Scientist: The target is a GNAT family acetyltransferase from Lactococcus, possibly a single domain of it, and the binder is a 69-residue minibinder.

Target sequence: MTIKHTRDNLSPVYHQSLSIRHAVFVKEQQVPLTLEIDQNEAYCIHFVLFDDADTPVATLRILPDKSGKQALIQRVATLKPYRGKGYAFDLMTEALAFLKTQQIELAELHAQLEAIPFYEKLGFTSFGDEFLDADIKHLAMKKTV

Starting design: QILDLKDKIEAIVDFIKYYFGDSKEMEKILRLIEESNYDPEDKLDLFIWQAISFYYEKEKYKKELKEKQ

Predicted starting complex, target first:
């Protein structure tokens, strides 16, 4: 298992992140391409997990805030055939360790309600009120890094 | 349908090269998409995605230059 990250949108790692997001969000979940891509793309650090066969199977992106003290974790996705193998957990663990090396103090994410137990195992706690994003209920969650 | 999609892919690849220039990094990414086993419609999406992503990189760079003025 290998995890790579990039800020460079012309790198092969970024392309592999796009391919996973396209498969999961655009094809499987039918999110319009123009909504999945946003202007934050240029400000993110993109992570890709490769399995032992060097297949890119899971991704996420990290959006640091302007203070440099907080970051939002977004676009967490695992290719369907590779789900249930712990890859998303391993990827999140590596991303959290990376945030610590960057002097980030707080990680935040917006979880669909069904994903809350997964993020609780990673040490996130929910806060605030439920909200709708794309007509799906979400809850903000945070973790001190 | 396959011919129409091939024409669209060629047009977007030509557009990317014209507006974003030739570089080793750009050529490598375009080749990765072209040589993949993706369906032609998926390839088109990925070429469009790469073009939009590069556009956002250029907009960020222009904004940073203005902030240094």
């Amino acid at each position: 298992m290998t995890i790579k990250h990039t800020r460079d949108n012309l790198s092969p790692v970024y392309h592999q992140s796009l391919s996973i997001r396209h498969a999961v969000f655009v094809k499987e979940q039918q999110v319009p391409l123009t909504l999945e891509i946003d202007q934050n793309e240029a400000y993110c650090i993109h992570f890709v997990l490769f399995d032992d066969a060097d297949t890119p199977v899971a991704t996420l992106r990290i959006l640091p805030d302007k203070s440099g003290k907080q970051a939002l974790i977004q676009r967490v996705a695992t290719l369907k055939p590779y789900r249930g193998k712990g890859y998303a957990f391993d990827l999140m663990t590596e991303a959290l360790a990376f945030l610590k090396t960057q002097q980030i103090e707080l990680a935040e994410l917006h979880a669909q309600l069904e994903a809350i137990p997964f993020y609780e195992k990673l040490g996130f706690t929910s806060f605030g009120d439920e909200f709708l994003d794309a007509d799906i209920k979400h809850l903000a969650m945070k973790k001190t890094v | 349908q396959i011919l129409d999609l091939k024409d669209k892919i060629e047009a977007i690849v030509d557009f990317i090269k014209y507006y974003f220039g030739d570089s080793k990094e750009m050529e490598k990414i375009l080749r990765l998409i072209e040589e993949s086993n993706y369906d032609p419609e998926d390839k088109l999406d990925l070429f469009i995605w790469q073009a939009i992503s590069f556009y956002y990189e250029k907009e960020k760079y222009k904004k940073e230059l203005k902030e240094k003025q």

How does the binder sit?

Colleague: Every structure and binding outcome here is computed by a model, not measured. The binder lies mainly along its third helix. At one end, its Asp42 forms a salt bridge with target Lys27, and its Asp45 hydrogen-bonds to target His22. In the middle, its Trp49 nestles among target Leu18, Arg21, His22, Leu33, Glu36 and Ile37. Farther along, its Gln50, Ser53 and Glu57 hydrogen-bond to target Asn9. The binder's second helix adds contacts with target Leu10 and His15.

Scientist: What does the substitution Gln50Asn do to the binder?

Colleague: It is predicted to destabilize the complex. Gln50 hydrogen-bonds to the backbone of target Asn9, whereas asparagine, one carbon shorter, loses that bond and only grazes target His15 and Leu18. The position probably needs more reach, and the starting design stays.

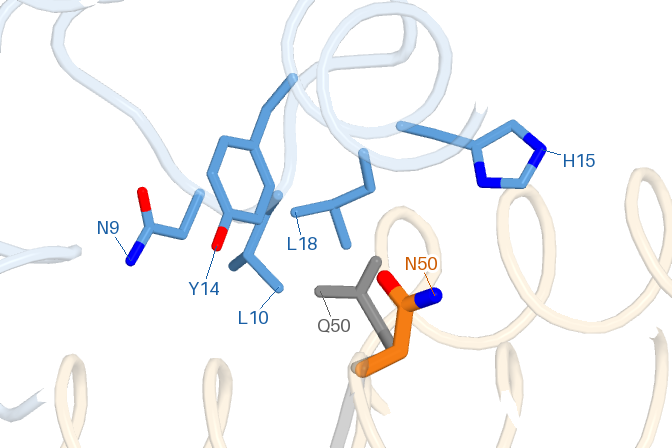
Gln50Asn near target Asn9, His15 and Leu18, with the old side chain gray, the new one orange and target residues blue. Each close-up shows one of several predicted models, with close polar atoms joined by dashes; the description keeps to bonds found in a majority of the models.

Scientist: And Tyr56Glu/Glu57Arg?

Colleague: The predicted effect is strongly negative. In the third helix, Tyr56 covers target Ile37, Asp38 and Gln39, while glutamate hardly reaches Gln39 and Ala42. Arg57 trades a hydrogen bond to target Asn9 for a salt bridge with target Asp8. Losing the ring and placing an acid near target Asp38 may be costly, but the substitutions come together, so the blame is uncertain.

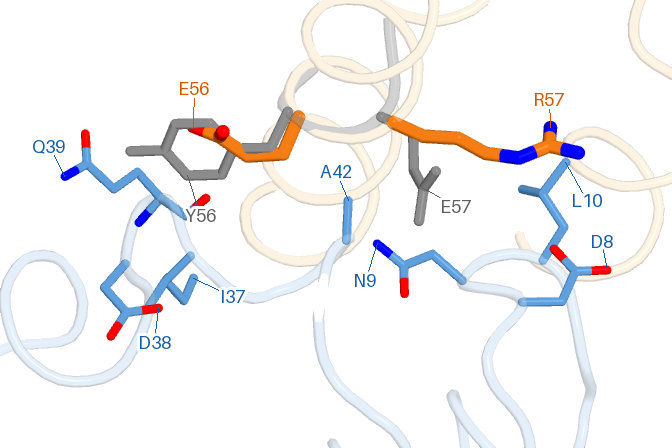
Tyr56Glu/Glu57Arg with target Asp8, Asn9, Ile37, Asp38 and Gln39.

Scientist: How does Leu46Gln/Tyr56Trp fare?

Colleague: That variant is far less likely to bind, by the model, which cannot place it reliably. Originally, Leu46 rests against target His22 and Tyr56 against the target's Ile37 loop. Added polarity at one site or added bulk at the other could be responsible, but there are no dependable new contacts to tell us.

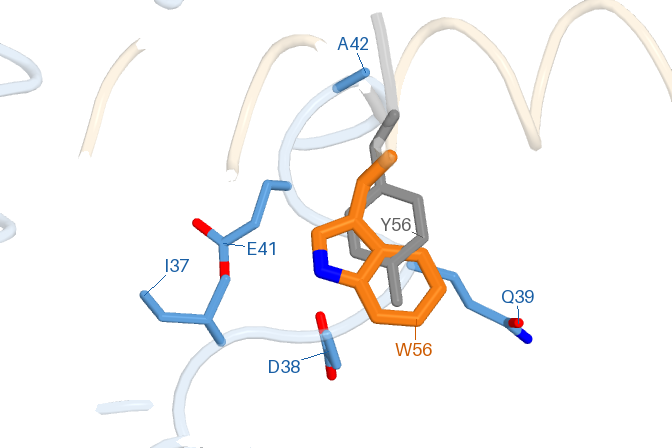
Tyr56Trp beside target Ile37, Asp38 and Gln39.

Scientist: What about Asp42Glu/Asp45Met?

Colleague: This pair is predicted to destabilize the complex severely, again leaving no trustworthy arrangement. The binder's aspartates normally engage target Lys27 and His22. Glutamate keeps the charge but moves it outward, and methionine cannot match aspartate's hydrogen bonding, so either might upset this polar patch. The starting design remains the best so far.

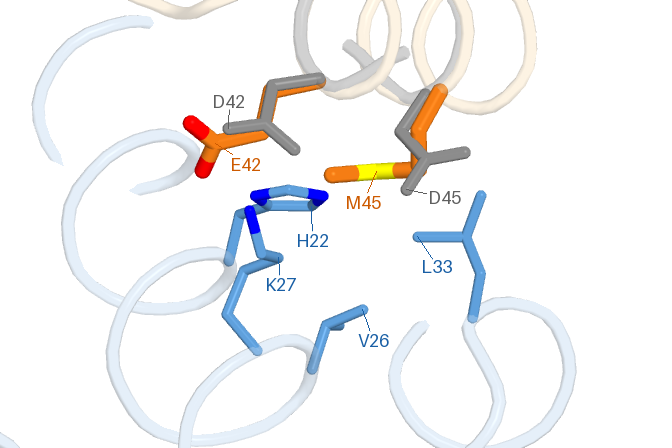
Asp42Glu/Asp45Met laid onto the earlier design's pose, near target His22, Lys27 and Leu33.

Scientist: What happens with Ser53Ala/Glu57Arg?

Colleague: The predicted effect is positive, and both substitutions are carried forward. Ser53 loses its side-chain hydrogen bonds to target Asn9 and Tyr14, but alanine fits against both and bonds to Asn9 through its backbone. Arg57 pairs with target Asp8 and touches Leu10. Replacing an acid with a base near Asp8 plausibly helps, though neither substitution is isolated. Since Arg57 also appears in the unfavorable Tyr56Glu variant, suspicion there shifts toward Glu56.

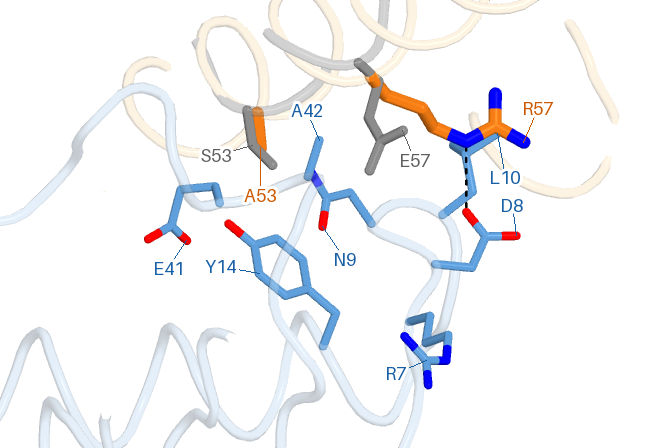
Ser53Ala/Glu57Arg among target Asp8, Asn9, Leu10 and Tyr14.

Scientist: On that new background, what does Gln50Asn/Arg57Gln do?

Colleague: It makes the binder less likely to bind, by the model. Asn50 again gives up the bond to target Asn9's backbone. Gln57 makes its own bond to that backbone, but cannot keep the salt bridge with target Asp8. Asn50 is already unfavorable alone in the starting design, so Gln57's share is unclear.

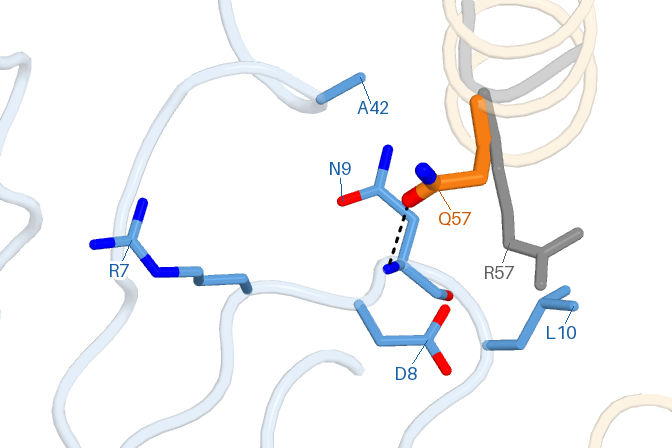
Arg57Gln near target Asp8, Asn9 and Leu10.

Scientist: And Trp49Gln/Arg57Asn?

Colleague: The predicted effect is large and negative. Gln49 keeps contact with target His22, Leu33 and Ile37, but loses tryptophan's contacts with Leu18, Arg21 and Glu36, along with a hydrogen bond to Tyr14. Asn57 abandons target Asp8 and rests on Ala42. A small amide probably cannot fill the space of a broad indole ring, although the lost salt bridge may also count.

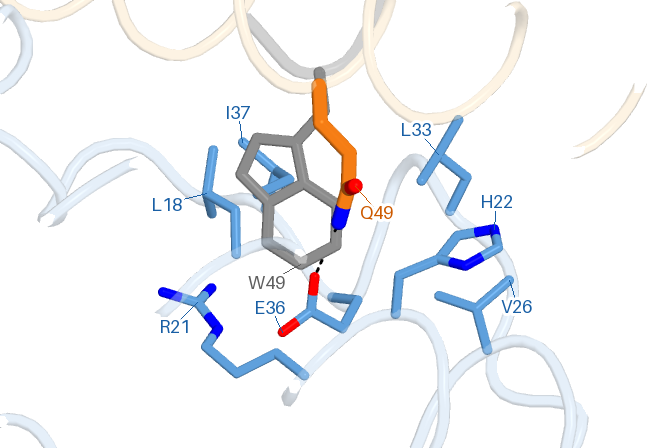
Trp49Gln surrounded by target Leu18, Arg21, His22, Leu33, Glu36 and Ile37.

Scientist: In the binder's second helix, what comes of Met26Asp/Leu32Ile?

Colleague: The variant is much less likely to bind, by the model. Leu32 leans on target His15, which isoleucine only brushes. Asp26 touches target Leu10 more than methionine does, but brings a charge to a greasy side chain. The binder's Arg57 also loses its salt bridge. Both new residues favor helices less, which might contribute. Neither is kept.

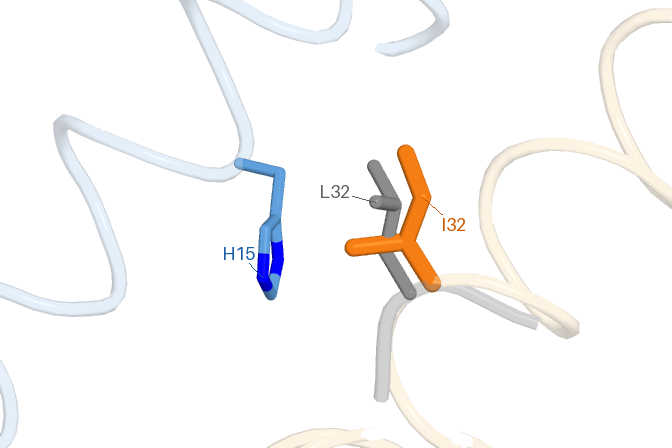
Leu32Ile beside target His15.

Scientist: What about Ile33Ala?

Colleague: It is predicted to destabilize the complex. Ile33 lies against target His15, and alanine's methyl group scarcely reaches it. Nearby contacts shift too, with binder Lys28 and Ile29 leaving target Pro12. Nonpolar bulk here seems to help seat the second helix, so isoleucine stays.

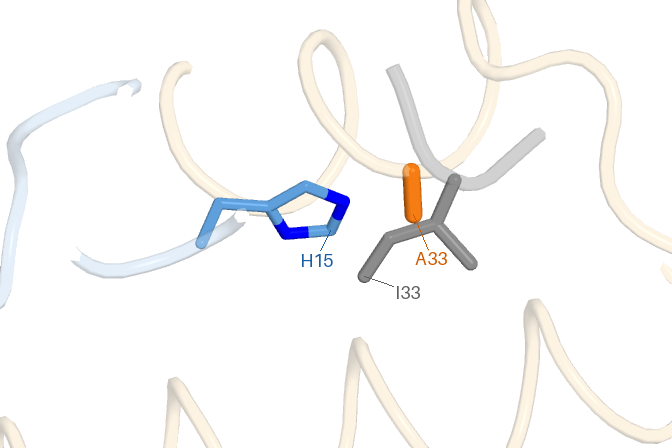
Ile33Ala beside target His15.

Scientist: How does Glu25Met/Asp42Trp come out?

Colleague: The predicted effect is sharply negative, and the model finds no convincing placement. Glu25 only skims target Leu10 in the best design so far, while Asp42 pairs with target Lys27. Tryptophan removes that charge and adds considerable bulk, making it the likelier culprit, though that remains an inference.

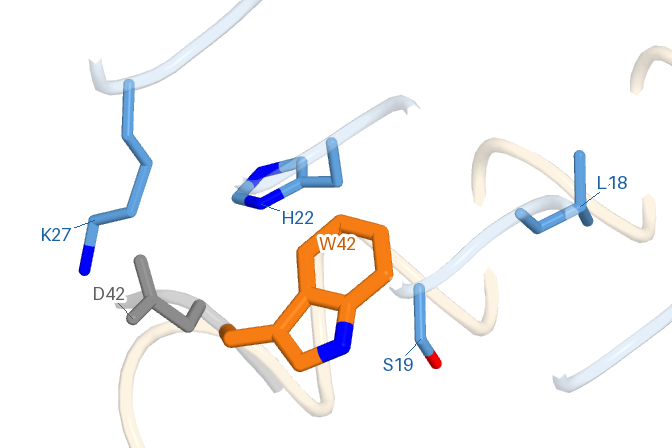
Asp42Trp near target His22 and Lys27.

Scientist: Back in the third helix, what does Phe54Lys do?

Colleague: The predicted effect is neutral. Both side chains contact target Leu10, with lysine's hydrocarbon stem presumably standing in for the ring. An aromatic group seems unnecessary here, but without a gain, Phe54 stays.

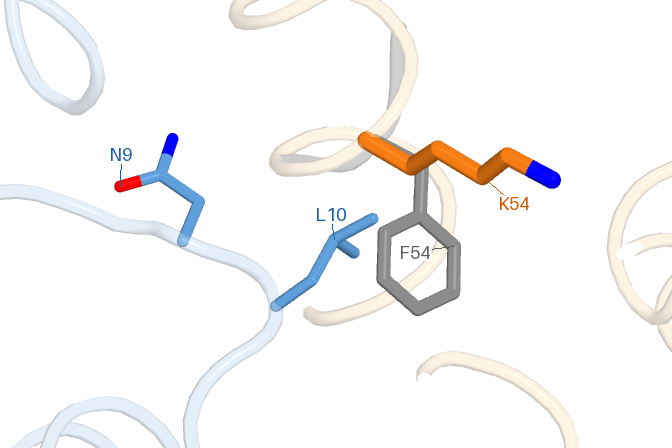
Phe54Lys near target Asn9 and Leu10.

Scientist: And Gln50His?

Colleague: This variant is more likely to bind, by the model, and becomes the best design so far. Histidine gives up glutamine's bond to target Asn9's backbone, but keeps contact with Tyr14, adds contacts with His15 and Leu18, and hydrogen-bonds to His15. Asparagine loses the same bond with little in return, so the polar ring probably succeeds by filling the site while finding another partner.

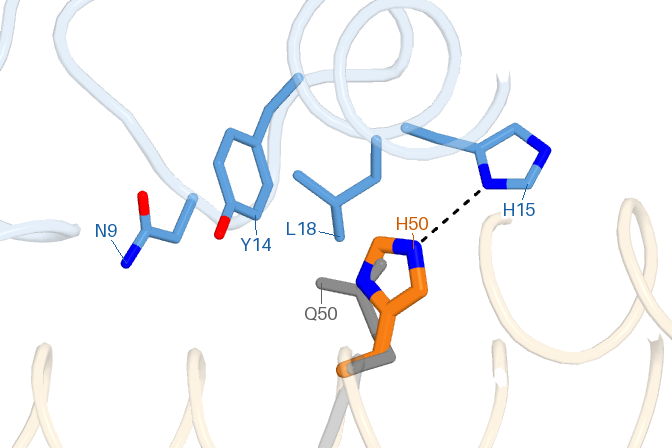
Gln50His among target Asn9, Tyr14, His15 and Leu18.

Scientist: What happens with Arg57Tyr?

Colleague: It is about as likely to bind, by the model. Tyrosine replaces the salt bridge to target Asp8 with a hydrogen bond, and lies against Asp8, Asn9, Leu10 and Ala42. Positive charge therefore looks dispensable if a long side chain still engages Asp8. Arg57 is retained.

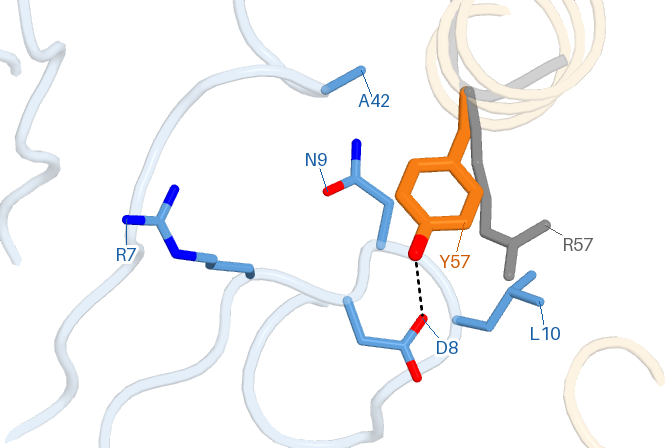
Arg57Tyr with target Asp8, Asn9, Leu10 and Ala42.

Scientist: What about Leu32Met/Phe47Leu?

Colleague: The pair is predicted to stabilize the complex, and both are carried forward. Where Leu32 touches only target His15, the longer, flexible methionine spans Pro12, His15 and Gln16. Binder Ile29 also picks up target Ser11. Neither residue at binder position 47 has a steady target contact, so Met32 is the more visible explanation, but an effect of Leu47 on the binder's fold cannot be excluded.

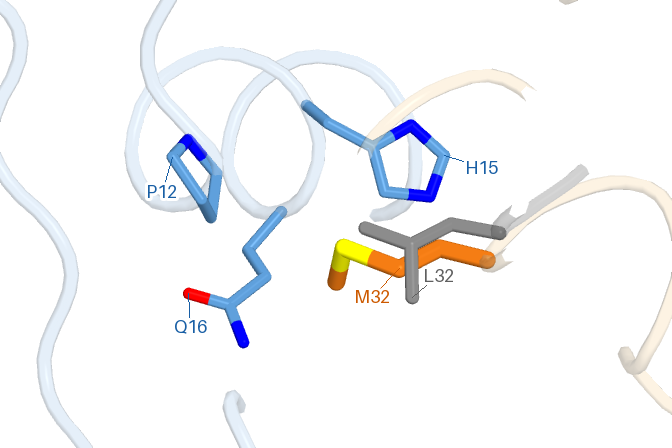
Leu32Met against target Pro12, His15 and Gln16.

Scientist: What does Lys28Arg do?

Colleague: The predicted effect is essentially nil. Both long, basic side chains rest on target Pro12 from the second helix, and arginine finds no new partner. Neighboring Ile29 and Met32 in the binder lose some contacts without an evident penalty. Lys28 stays.

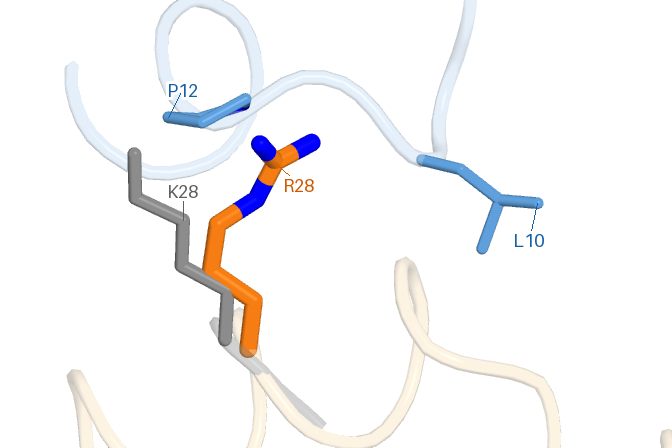
Lys28Arg near target Leu10 and Pro12.

Scientist: And Ile52Gln?

Colleague: The predicted effect is positive, so it is kept. Glutamine touches target Ile37 just as isoleucine does. Binder Tyr56 regains contact with Ile37, while Ala53 loses its hold on target Asn9. Glutamine may suit the helix or the nearby solvent better, but the contacts do not clearly explain the gain.

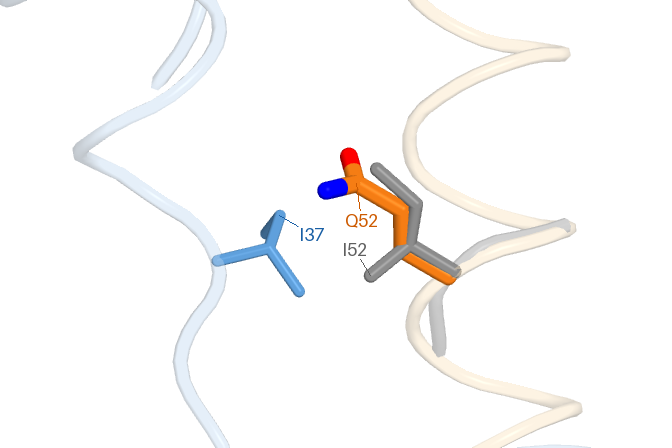
Ile52Gln beside target Ile37.

Scientist: Which design is best overall?

Colleague: The one carrying Leu32Met/Phe47Leu/Gln50His/Ile52Gln/Ser53Ala/Glu57Arg. It is far more likely to bind than the starting design, by the model, and its interface is predicted with confidence.

Final design: QILDLKDKIEAIVDFIKYYFGDSKEMEKILRMIEESNYDPEDKLDLLIWHAQAFYYRKEKYKKELKEKQ

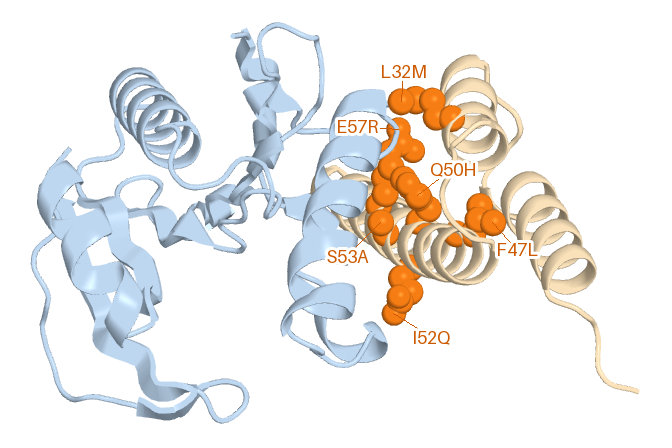
The whole final complex, with the target pale blue, the binder pale orange and side chains that differ from the start as orange spheres.

Scientist: So what does this target want from a binder?

Colleague: The predictions favor a third helix centered on Trp49, whose large ring fills the space between target Leu18, His22, Leu33 and Ile37. At one end, they favor keeping the short acids Asp42 and Asp45 facing target Lys27 and His22, with nonpolar Leu46 alongside. At the other, they favor Tyr56 over the target's Ile37 loop and a long side chain at 57, arginine or tyrosine, that reaches target Asp8. Between them, binder position 50 does best with histidine against target Tyr14, His15 and Leu18, while 52 suits glutamine and 53 accepts alanine.

On the second helix, the predictions favor nonpolar cover for target His15 from Met32 and Ile33. Binder positions 28 and 54 tolerate the alternatives tried. The clearest things to avoid are shortening position 50 to asparagine and 33 to alanine. Replacing Trp49, Tyr56 or the two aspartates also looks risky, though those warnings come from paired substitutions. Throughout, the predictions tend to favor side chains that reach and cover their target partners over preserving every hydrogen bond.